Editing a minibinder against a dinitrogenase cofactor biosynthesis protein

The binder covers an exposed strand edge on its target, together with a neighbouring hydrophobic patch and a rim of charged side chains. The target is a dinitrogenase iron-molybdenum cofactor biosynthesis protein from Marinilabiliales, possibly a single domain of it, and the binder has 81 residues. All structures and binding effects described here come from computer modelling, with nothing measured in the laboratory.

Target sequence: MKIAITSTGDNFTSKFDDRFGRSSWFCLYDNENGNIQFIENSNKNLSGGAGTKTAEMIAELGVKQVISGDFGPKAKSLLEQLRIQMIILEERDQTIQELLNRLKH

Starting binder: NLNEVVEERVYDVQVSEDTSVRLKVKRLRGGGRPILVIVSGGRQIEVHVPKLSKEELAEHMRVVLKLLGLGDATELISYVL

The two are predicted to dock like this:
Amino acid sequence: MKIAITSTGDNFTSKFDDRFGRSSWFCLYDNENGNIQFIENSNKNLSGGAGTKTAEMIAELGVKQVISGDFGPKAKSLLEQLRIQMIILEERDQTIQELLNRLKH
Amino acid sequence: NLNEVVEERVYDVQVSEDTSVRLKVKRLRGGGRPILVIVSGGRQIEVHVPKLSKEELAEHMRVVLKLLGLGDATELISYVL
């Protein structure tokens, strides 16, 4: 199953990005094979519609769960239609490595 | 308002001698998909549950439990199914 985590950068020491639609990067974790991939968010600088375009991008990647902090209402609605589970973290000041360590074990 | 919470059920589950979990299941006026709030050890995660099969939901919830350090507490999944 593919899980996306919003990230401020392209590596494990990057901080969790609390924005969904305008996050800088996504960390894509596949818990079936352990693969980890960082993907730049091409929608982060759109003048409008970033949340919905990002939700479409995430769905096209085969993501089933997205871990973030802040989702706009249109993004929430579309992710629900796409059957993608939103996981909203209260604790946001942490690195991608810290989050991945929890997911692995 | 279809986004109004019209029912909340709270479960307090002792998963070990030193660890308890509070699971809140919030149902919206529009019906359908609940919002889950899971609290343990000073951490809190909010989960918006889409329409999923029981098998898919169980798999998704294992990820949520791992984020809380509760990966071994698989009995909690039965409260969501």
């Amino acid at each position: 199953m593919k899980i996306a985590i919003t990230s401020t950068g392209d590596n494990f020491t990057s901080k969790f990005d609390d924005r969904f639609g305008r996050s800088s990067w996504f960390c894509l974790y596949d818990n079936e094979n352990g693969n980890i991939q960082f993907i730049e968010n091409s929608n982060k600088n759109l003048s409008g519609g970033a949340g919905t375009k990002t939700a479409e991008m995430i769905a096209e990647l085969g993501v089933k769960q997205v871990i973030s902090g802040d989702f706009g209402p249109k993004a929430k609605s579309l992710l629900e239609q796409l059957r993608i589970q939103m996981i909203i973290l209260e604790e946001r000041d942490q690195t991608i490595q810290e989050l991945l360590n929890r997911l692995k074990h | 308002n279809l986004n109004e919470v019209v029912e909340e059920r709270v479960y307090d589950v002792q998963v070990s001698e030193d660890t308890s979990v509070r699971l809140k299941v919030k149902r919206l006026r529009g019906g359908g998909r609940p919002i889950l709030v899971i609290v343990s050890g000073g951490r809190q995660i909010e989960v918006h549950v889409p329409k999923l099969s029981k098998e898919e939901l169980a798999e998704h919830m294992r990820v949520v439990l791992k984020l809380l350090g509760l990966g071994d507490a698989t009995e909690l999944i039965s409260y969501v199914l």

The binder's fourth strand pairs with the target through backbone hydrogen bonds, from Gln44 to the target's Glu90, Glu46 to its Ile88 and His48 to its Met86. The binder's first helix lays His60, Val63, Val64 and Leu67 on the adjoining surface. Each variant is built from, and compared with, the best design so far, called the parent.

The first variant combines R43F, P50R and L67V, and is predicted to associate with the target far less readily than the parent. Phe43 removes a positive charge near the target's Arg102, but the loop residue Arg50 loses proline's packing on the target's Arg83 and Gln85. Val67 gains a backbone hydrogen bond to that same Arg102 while giving up leucine's contacts with the target's Ile67, Ile87 and Leu103. The lost packing at either site could explain the drop.

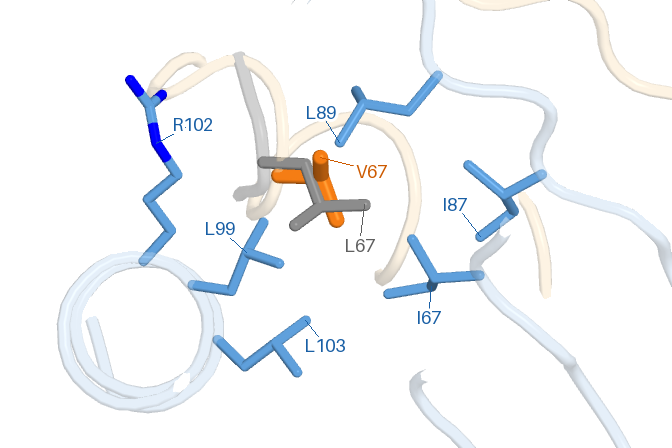
Close-up of L67V near the target's Ile67, Ile87, Arg102 and Leu103, with the old side chain gray, the new one orange and target residues blue. Each close-up shows one of several predicted models, with close polar atoms joined by dashes; only those that persist from model to model count as bonds in the text.

The predicted effect of H48R with H60L on binding is strongly negative. Arg48 forms a salt bridge with the target's Glu80, but sits near its positive Lys76 and loses the backbone pairing with its Met86. Leu60 packs on the target's Gln85 and Ile87, abandoning histidine's contacts with Met1, Lys64 and Gln65 there. Both strand and helix lose anchors, so neither edit can be blamed alone.

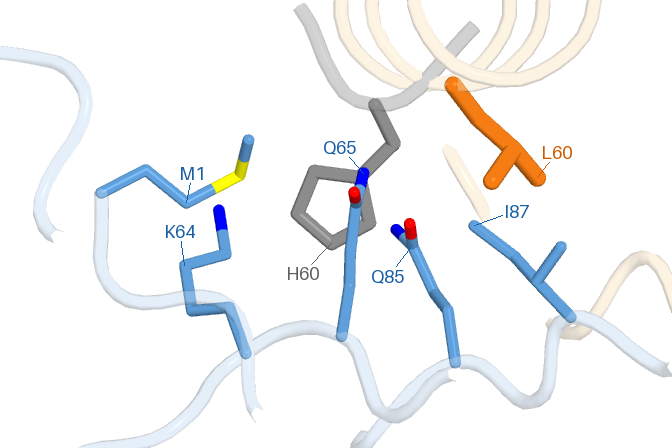
Close-up of H60L with the target's Met1, Lys64, Gln65, Gln85 and Ile87.

Taken together, G32N and H48Y are expected to make the binder hold the target more tightly than the parent does. Asn32, in the third strand, makes no lasting contact. Tyr48 keeps the backbone pairing, hydrogen bonds to the target's Lys76 and extends its packing to the target's Glu80 and Ile88. A larger ring with a polar tip suits this mixed surface and is the likelier cause, although it is not tested alone. This variant becomes the parent.

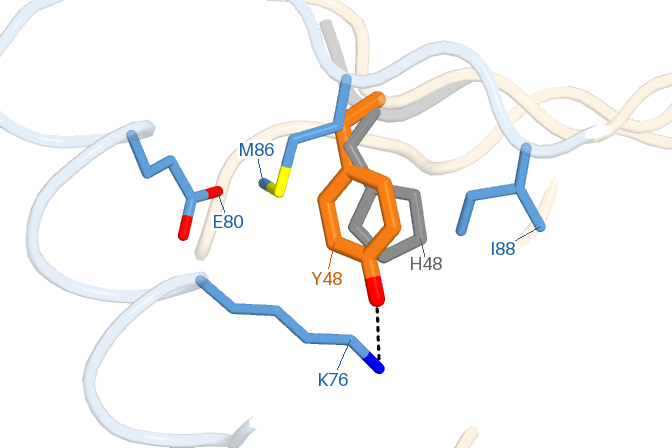
Close-up of H48Y with the target's Lys76, Glu80, Met86 and Ile88.

If E46D, L52I and L67Q go ahead, the parent is predicted to remain much the better binder. The variant has no reliably modelled position on the target, so its contacts cannot be read. In the parent, Glu46 pairs with the target's Ile88, Leu52 only grazes its Arg83, and Leu67 rests on its Ile67 and Leu103. Putting a polar amide on that hydrophobic patch is a plausible cost.

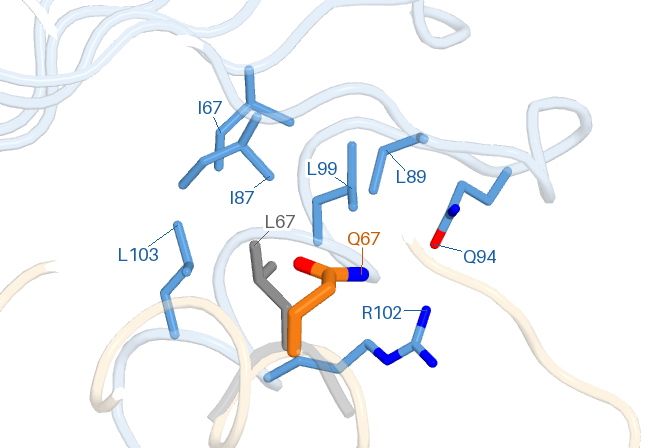
Close-up of L67Q with the target's Ile67, Ile87, Leu99 and Leu103.

With Q44L and P50Q, the modelled complex holds together far less tightly than the parent's. Leu44 preserves both backbone pairing and packing with the target's Glu90. Gln50 hydrogen bonds to the backbone of the target's Ile84 but stops packing on its Gln85, and the binder's Tyr48 loses a backbone hydrogen bond to that residue. Proline restricts backbone motion, so its removal may loosen the loop at the strand's end.

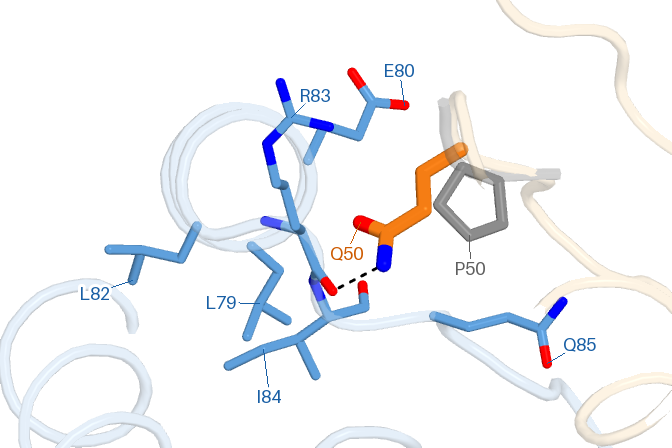
Close-up of P50Q with the target's Arg83, Ile84 and Gln85.

The computed affinity of the E46A, V47Y variant comes out far behind the parent's. Ala46 retains glutamate's contacts with the target's Ile88, and Tyr47 touches the target's Gln85 as well as its Ile87. However, Tyr48 loses its backbone hydrogen bond to the target's Gln85, and Pro50 leaves the target's Arg83. The bulky ring at 47 may be pushing the strand's end out of place.

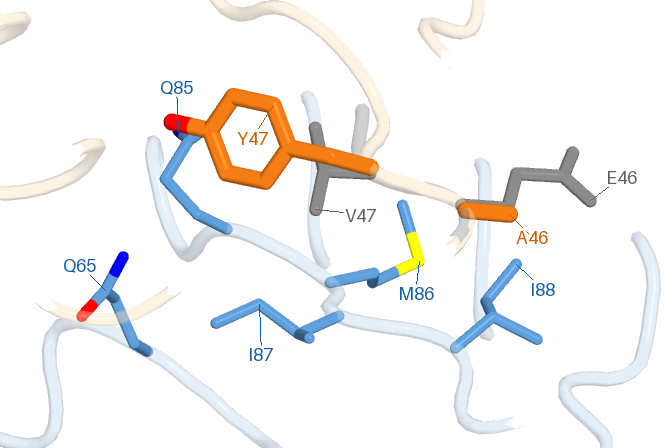
Close-up of E46A and V47Y with the target's Gln85, Ile87 and Ile88.

The N32L, Q44G variant is predicted to associate much less readily than the parent. Leu32 merely brushes the target's Glu80. Gly44 keeps the backbone pairing with the target's Glu90 but has no side chain to pack against it. These small contact changes hardly explain so large a fall, though glycine's flexibility could destabilize the strand.

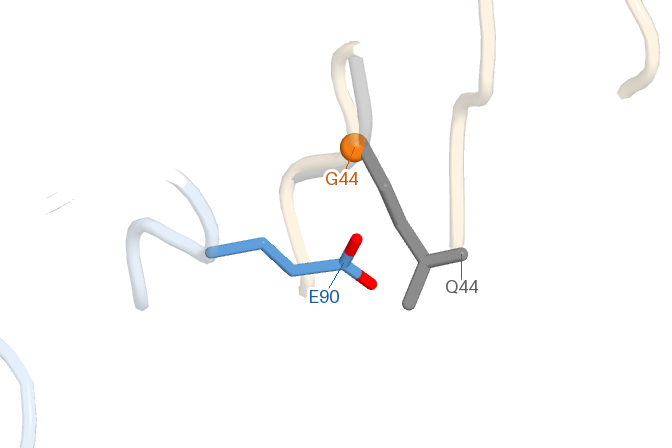
Close-up of Q44G with the target's Glu90.

The modelled effect of V49F with L67N is strongly negative, and no dependable bound arrangement emerges. Phenylalanine adds considerable bulk where Val49 just reaches the target's Gln85. Asparagine puts a short polar group where Leu67 meets the target's hydrophobic patch. That echoes the glutamine variant, but either edit could be responsible.

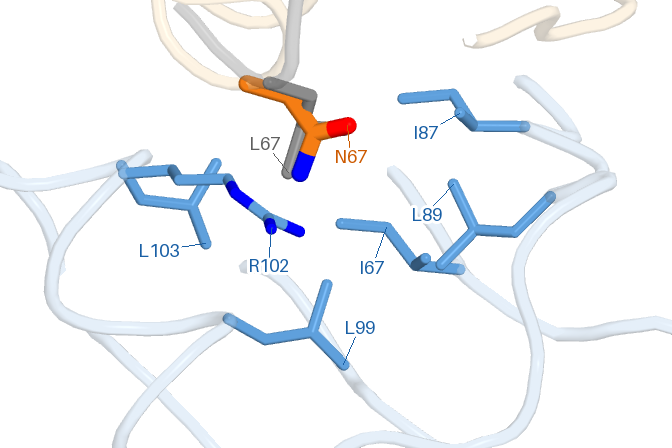
Close-up of L67N with the target's Ile67, Ile87, Leu99 and Leu103.

The G30R, V49T variant may well bind more tightly than the parent, according to the prediction. Arg30, in a loop, has no persistent contact in this model. Threonine keeps valine's branched shape, which suits strands, and adds the capacity for a side-chain hydrogen bond. Thr49 now bonds to the target's Gln85, while Pro50 gains packing on the target's Glu80 and Ile84. This closer fit may underlie the gain, and both edits are carried forward.

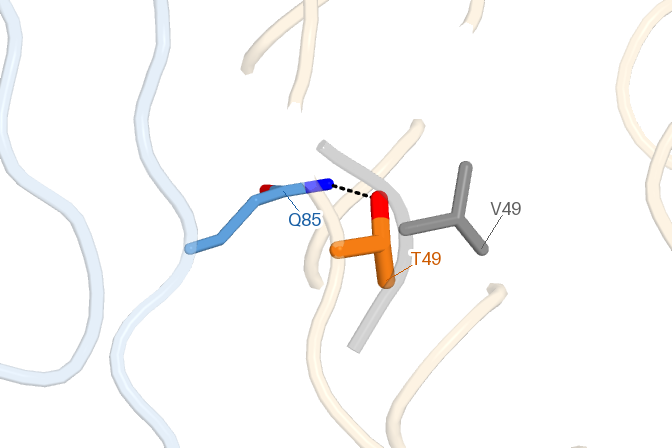
Close-up of V49T with the target's Gln85.

If P34R, T74E and E75H are made, the parent is expected to be outperformed. None of these positions, in the third strand and second helix, touches the target steadily before or after. The only addition is packing of the binder's Ile45 on the target's Ile87, so the contacts explain little. Replacing a strand proline might steady the binder's own fold. All three edits pass into the parent.

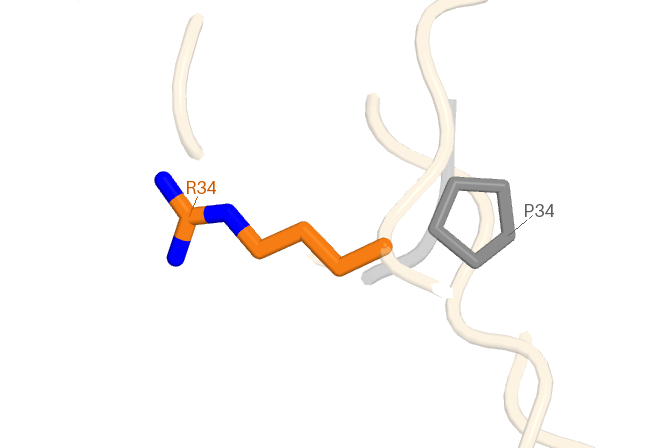
Close-up of P34R, with no target residue near enough to be drawn.

With K24R, R30K and R43K, the complex is predicted to be about as tight as the parent's. Position 24 stays clear of the target. In the current parent's model, Arg30 forms a salt bridge with the target's Glu80, and Lys30 preserves it. Lys43 loses arginine's salt bridge with the target's Glu91, which suggests that this pairing contributes little. The parent is kept.

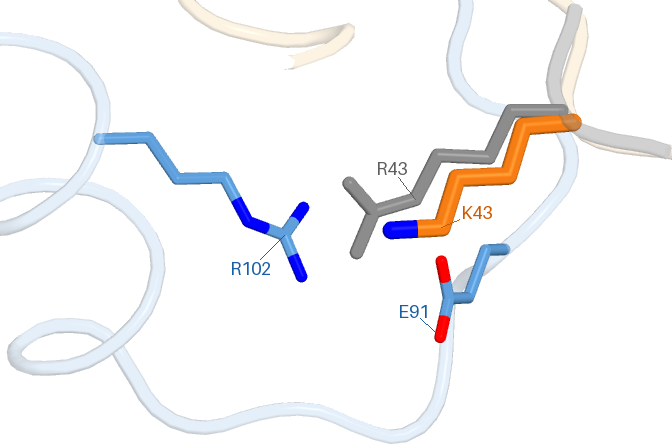
Close-up of R43K with the target's Glu91 and Arg102.

For I45S with P50E, predicted affinity falls far behind the parent's. Ser45 trades hydrophobic packing on the target's Ile87 and Leu89 for a hydrogen bond to the backbone of its Ile88. Glu50 only skims the surface that proline packed against, and Thr49 loses its bond to the target's Gln85. One new polar contact seems poor compensation for two lost areas of packing.

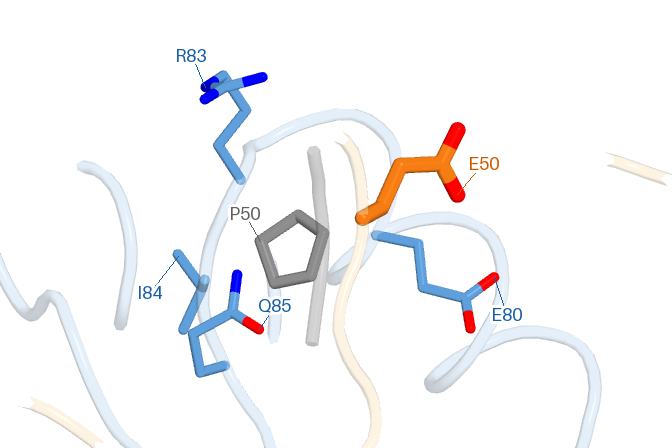
Close-up of P50E with the target's Glu80, Arg83, Ile84 and Gln85.

The P50D, V63L variant is modelled as associating far less readily than the parent. Asp50 makes a salt bridge with the target's Arg83, and Leu63 adds the target's Met1 and Leu103 to valine's contacts. Yet position 50 stops packing on the target's Glu80, Ile84 and Gln85, and Thr49 again loses its hydrogen bond. The missing proline is a recurring suspect, though the larger leucine could also shift the helix.

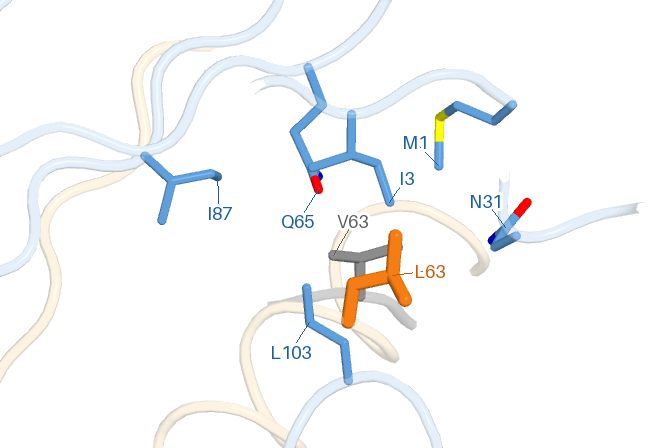
Close-up of V63L with the target's Met1, Ile3, Gln65 and Leu103.

The computed effect of E46L with L67M is roughly neutral. Leu46 keeps the backbone pairing with the target's Ile88 and packs against it. Met67 still covers the target's Ile67 and Leu103 and also reaches its Leu99. Unlike valine or the amides, methionine is both long and hydrophobic, which probably lets it stand in for leucine. Neither edit is adopted.

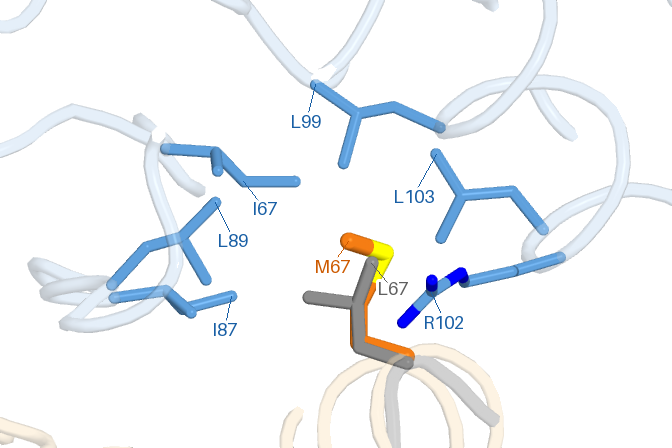
Close-up of L67M with the target's Ile67, Leu99 and Leu103.

Together, L28F and Y48R are expected to give about the same grip as the parent. Position 28, in the second strand, makes no regular target contact. Like tyrosine, Arg48 packs on the target's Lys76, Met86 and Ile88 and keeps the backbone pairing, despite the nearby positive charge. The earlier drop with Arg48 may therefore reflect H60L or the different parent. The parent stays unchanged.

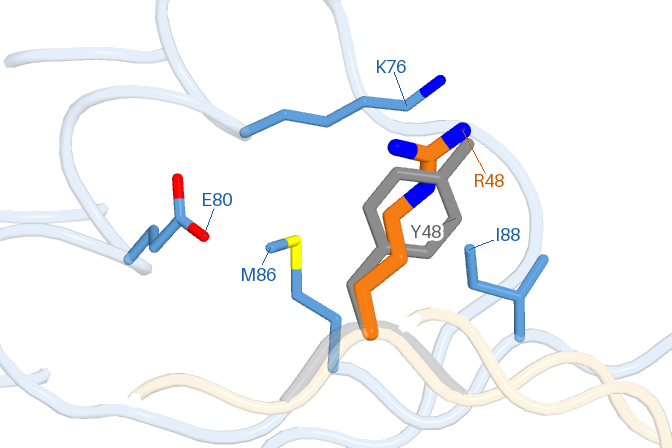
Close-up of Y48R with the target's Lys76, Glu80, Met86 and Ile88.

If E46D, V47I and K66L go ahead, the parent is predicted to be roughly matched. Asp46 keeps the backbone pairing with the target's Ile88, Ile47 packs on its Gln85, and Leu66 covers its Leu103 and His105 as lysine did. Tolerance of Asp46 here points toward L67Q or L52I as the cause of the earlier drop. These edits are not retained.

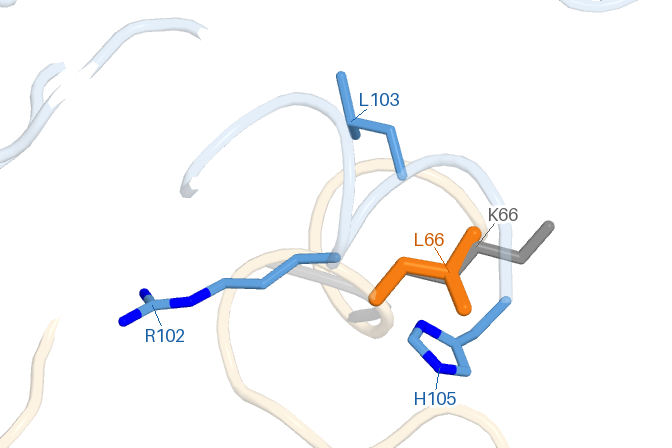
Close-up of K66L with the target's Arg102, Leu103 and His105.

The best design carries G30R, G32N, P34R, H48Y, V49T, T74E and E75H. It is predicted to bind far better than the start, with a confidently modelled interface.

Final binder: NLNEVVEERVYDVQVSEDTSVRLKVKRLRRGNRRILVIVSGGRQIEVYTPKLSKEELAEHMRVVLKLLGLGDAEHLISYVL

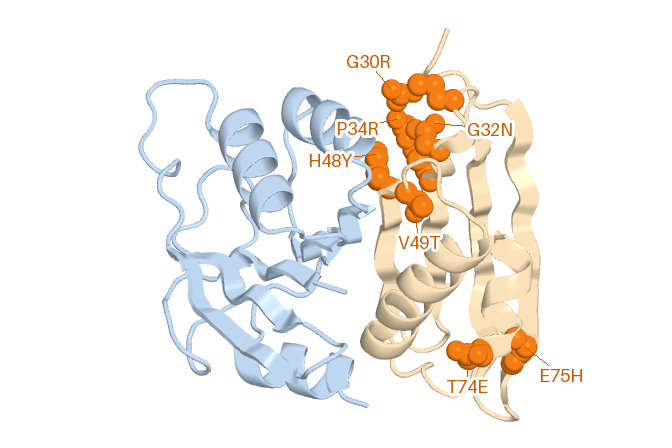
The whole final complex, with the target pale blue, the binder pale orange and side chains that differ from the start as orange spheres.

The predictions favor a binder strand paired with the target's Met86 and Ile88. Along it, they favor hydrophobic Ile45, valine or isoleucine at 47, a long packing side chain such as tyrosine or arginine at 48, and Thr49 bonded to the target's Gln85, followed by Pro50. Position 46 works mainly through its backbone and accepts varied side chains. In the helix, they favor keeping His60, Val63 and Val64, with leucine or methionine at 67 against the target's Ile67 and Leu103. At the rim, Arg30 and Asn32 meet the target's Glu80 in the final model.

The predictions disfavor variants that replace Pro50, shorten residue 67 or make it polar, put aromatic bulk at 47 or 49, or place glycine at 44 or serine at 45. Because edits came in groups, these remain inferences, best supported where they recur, at 50 and 67.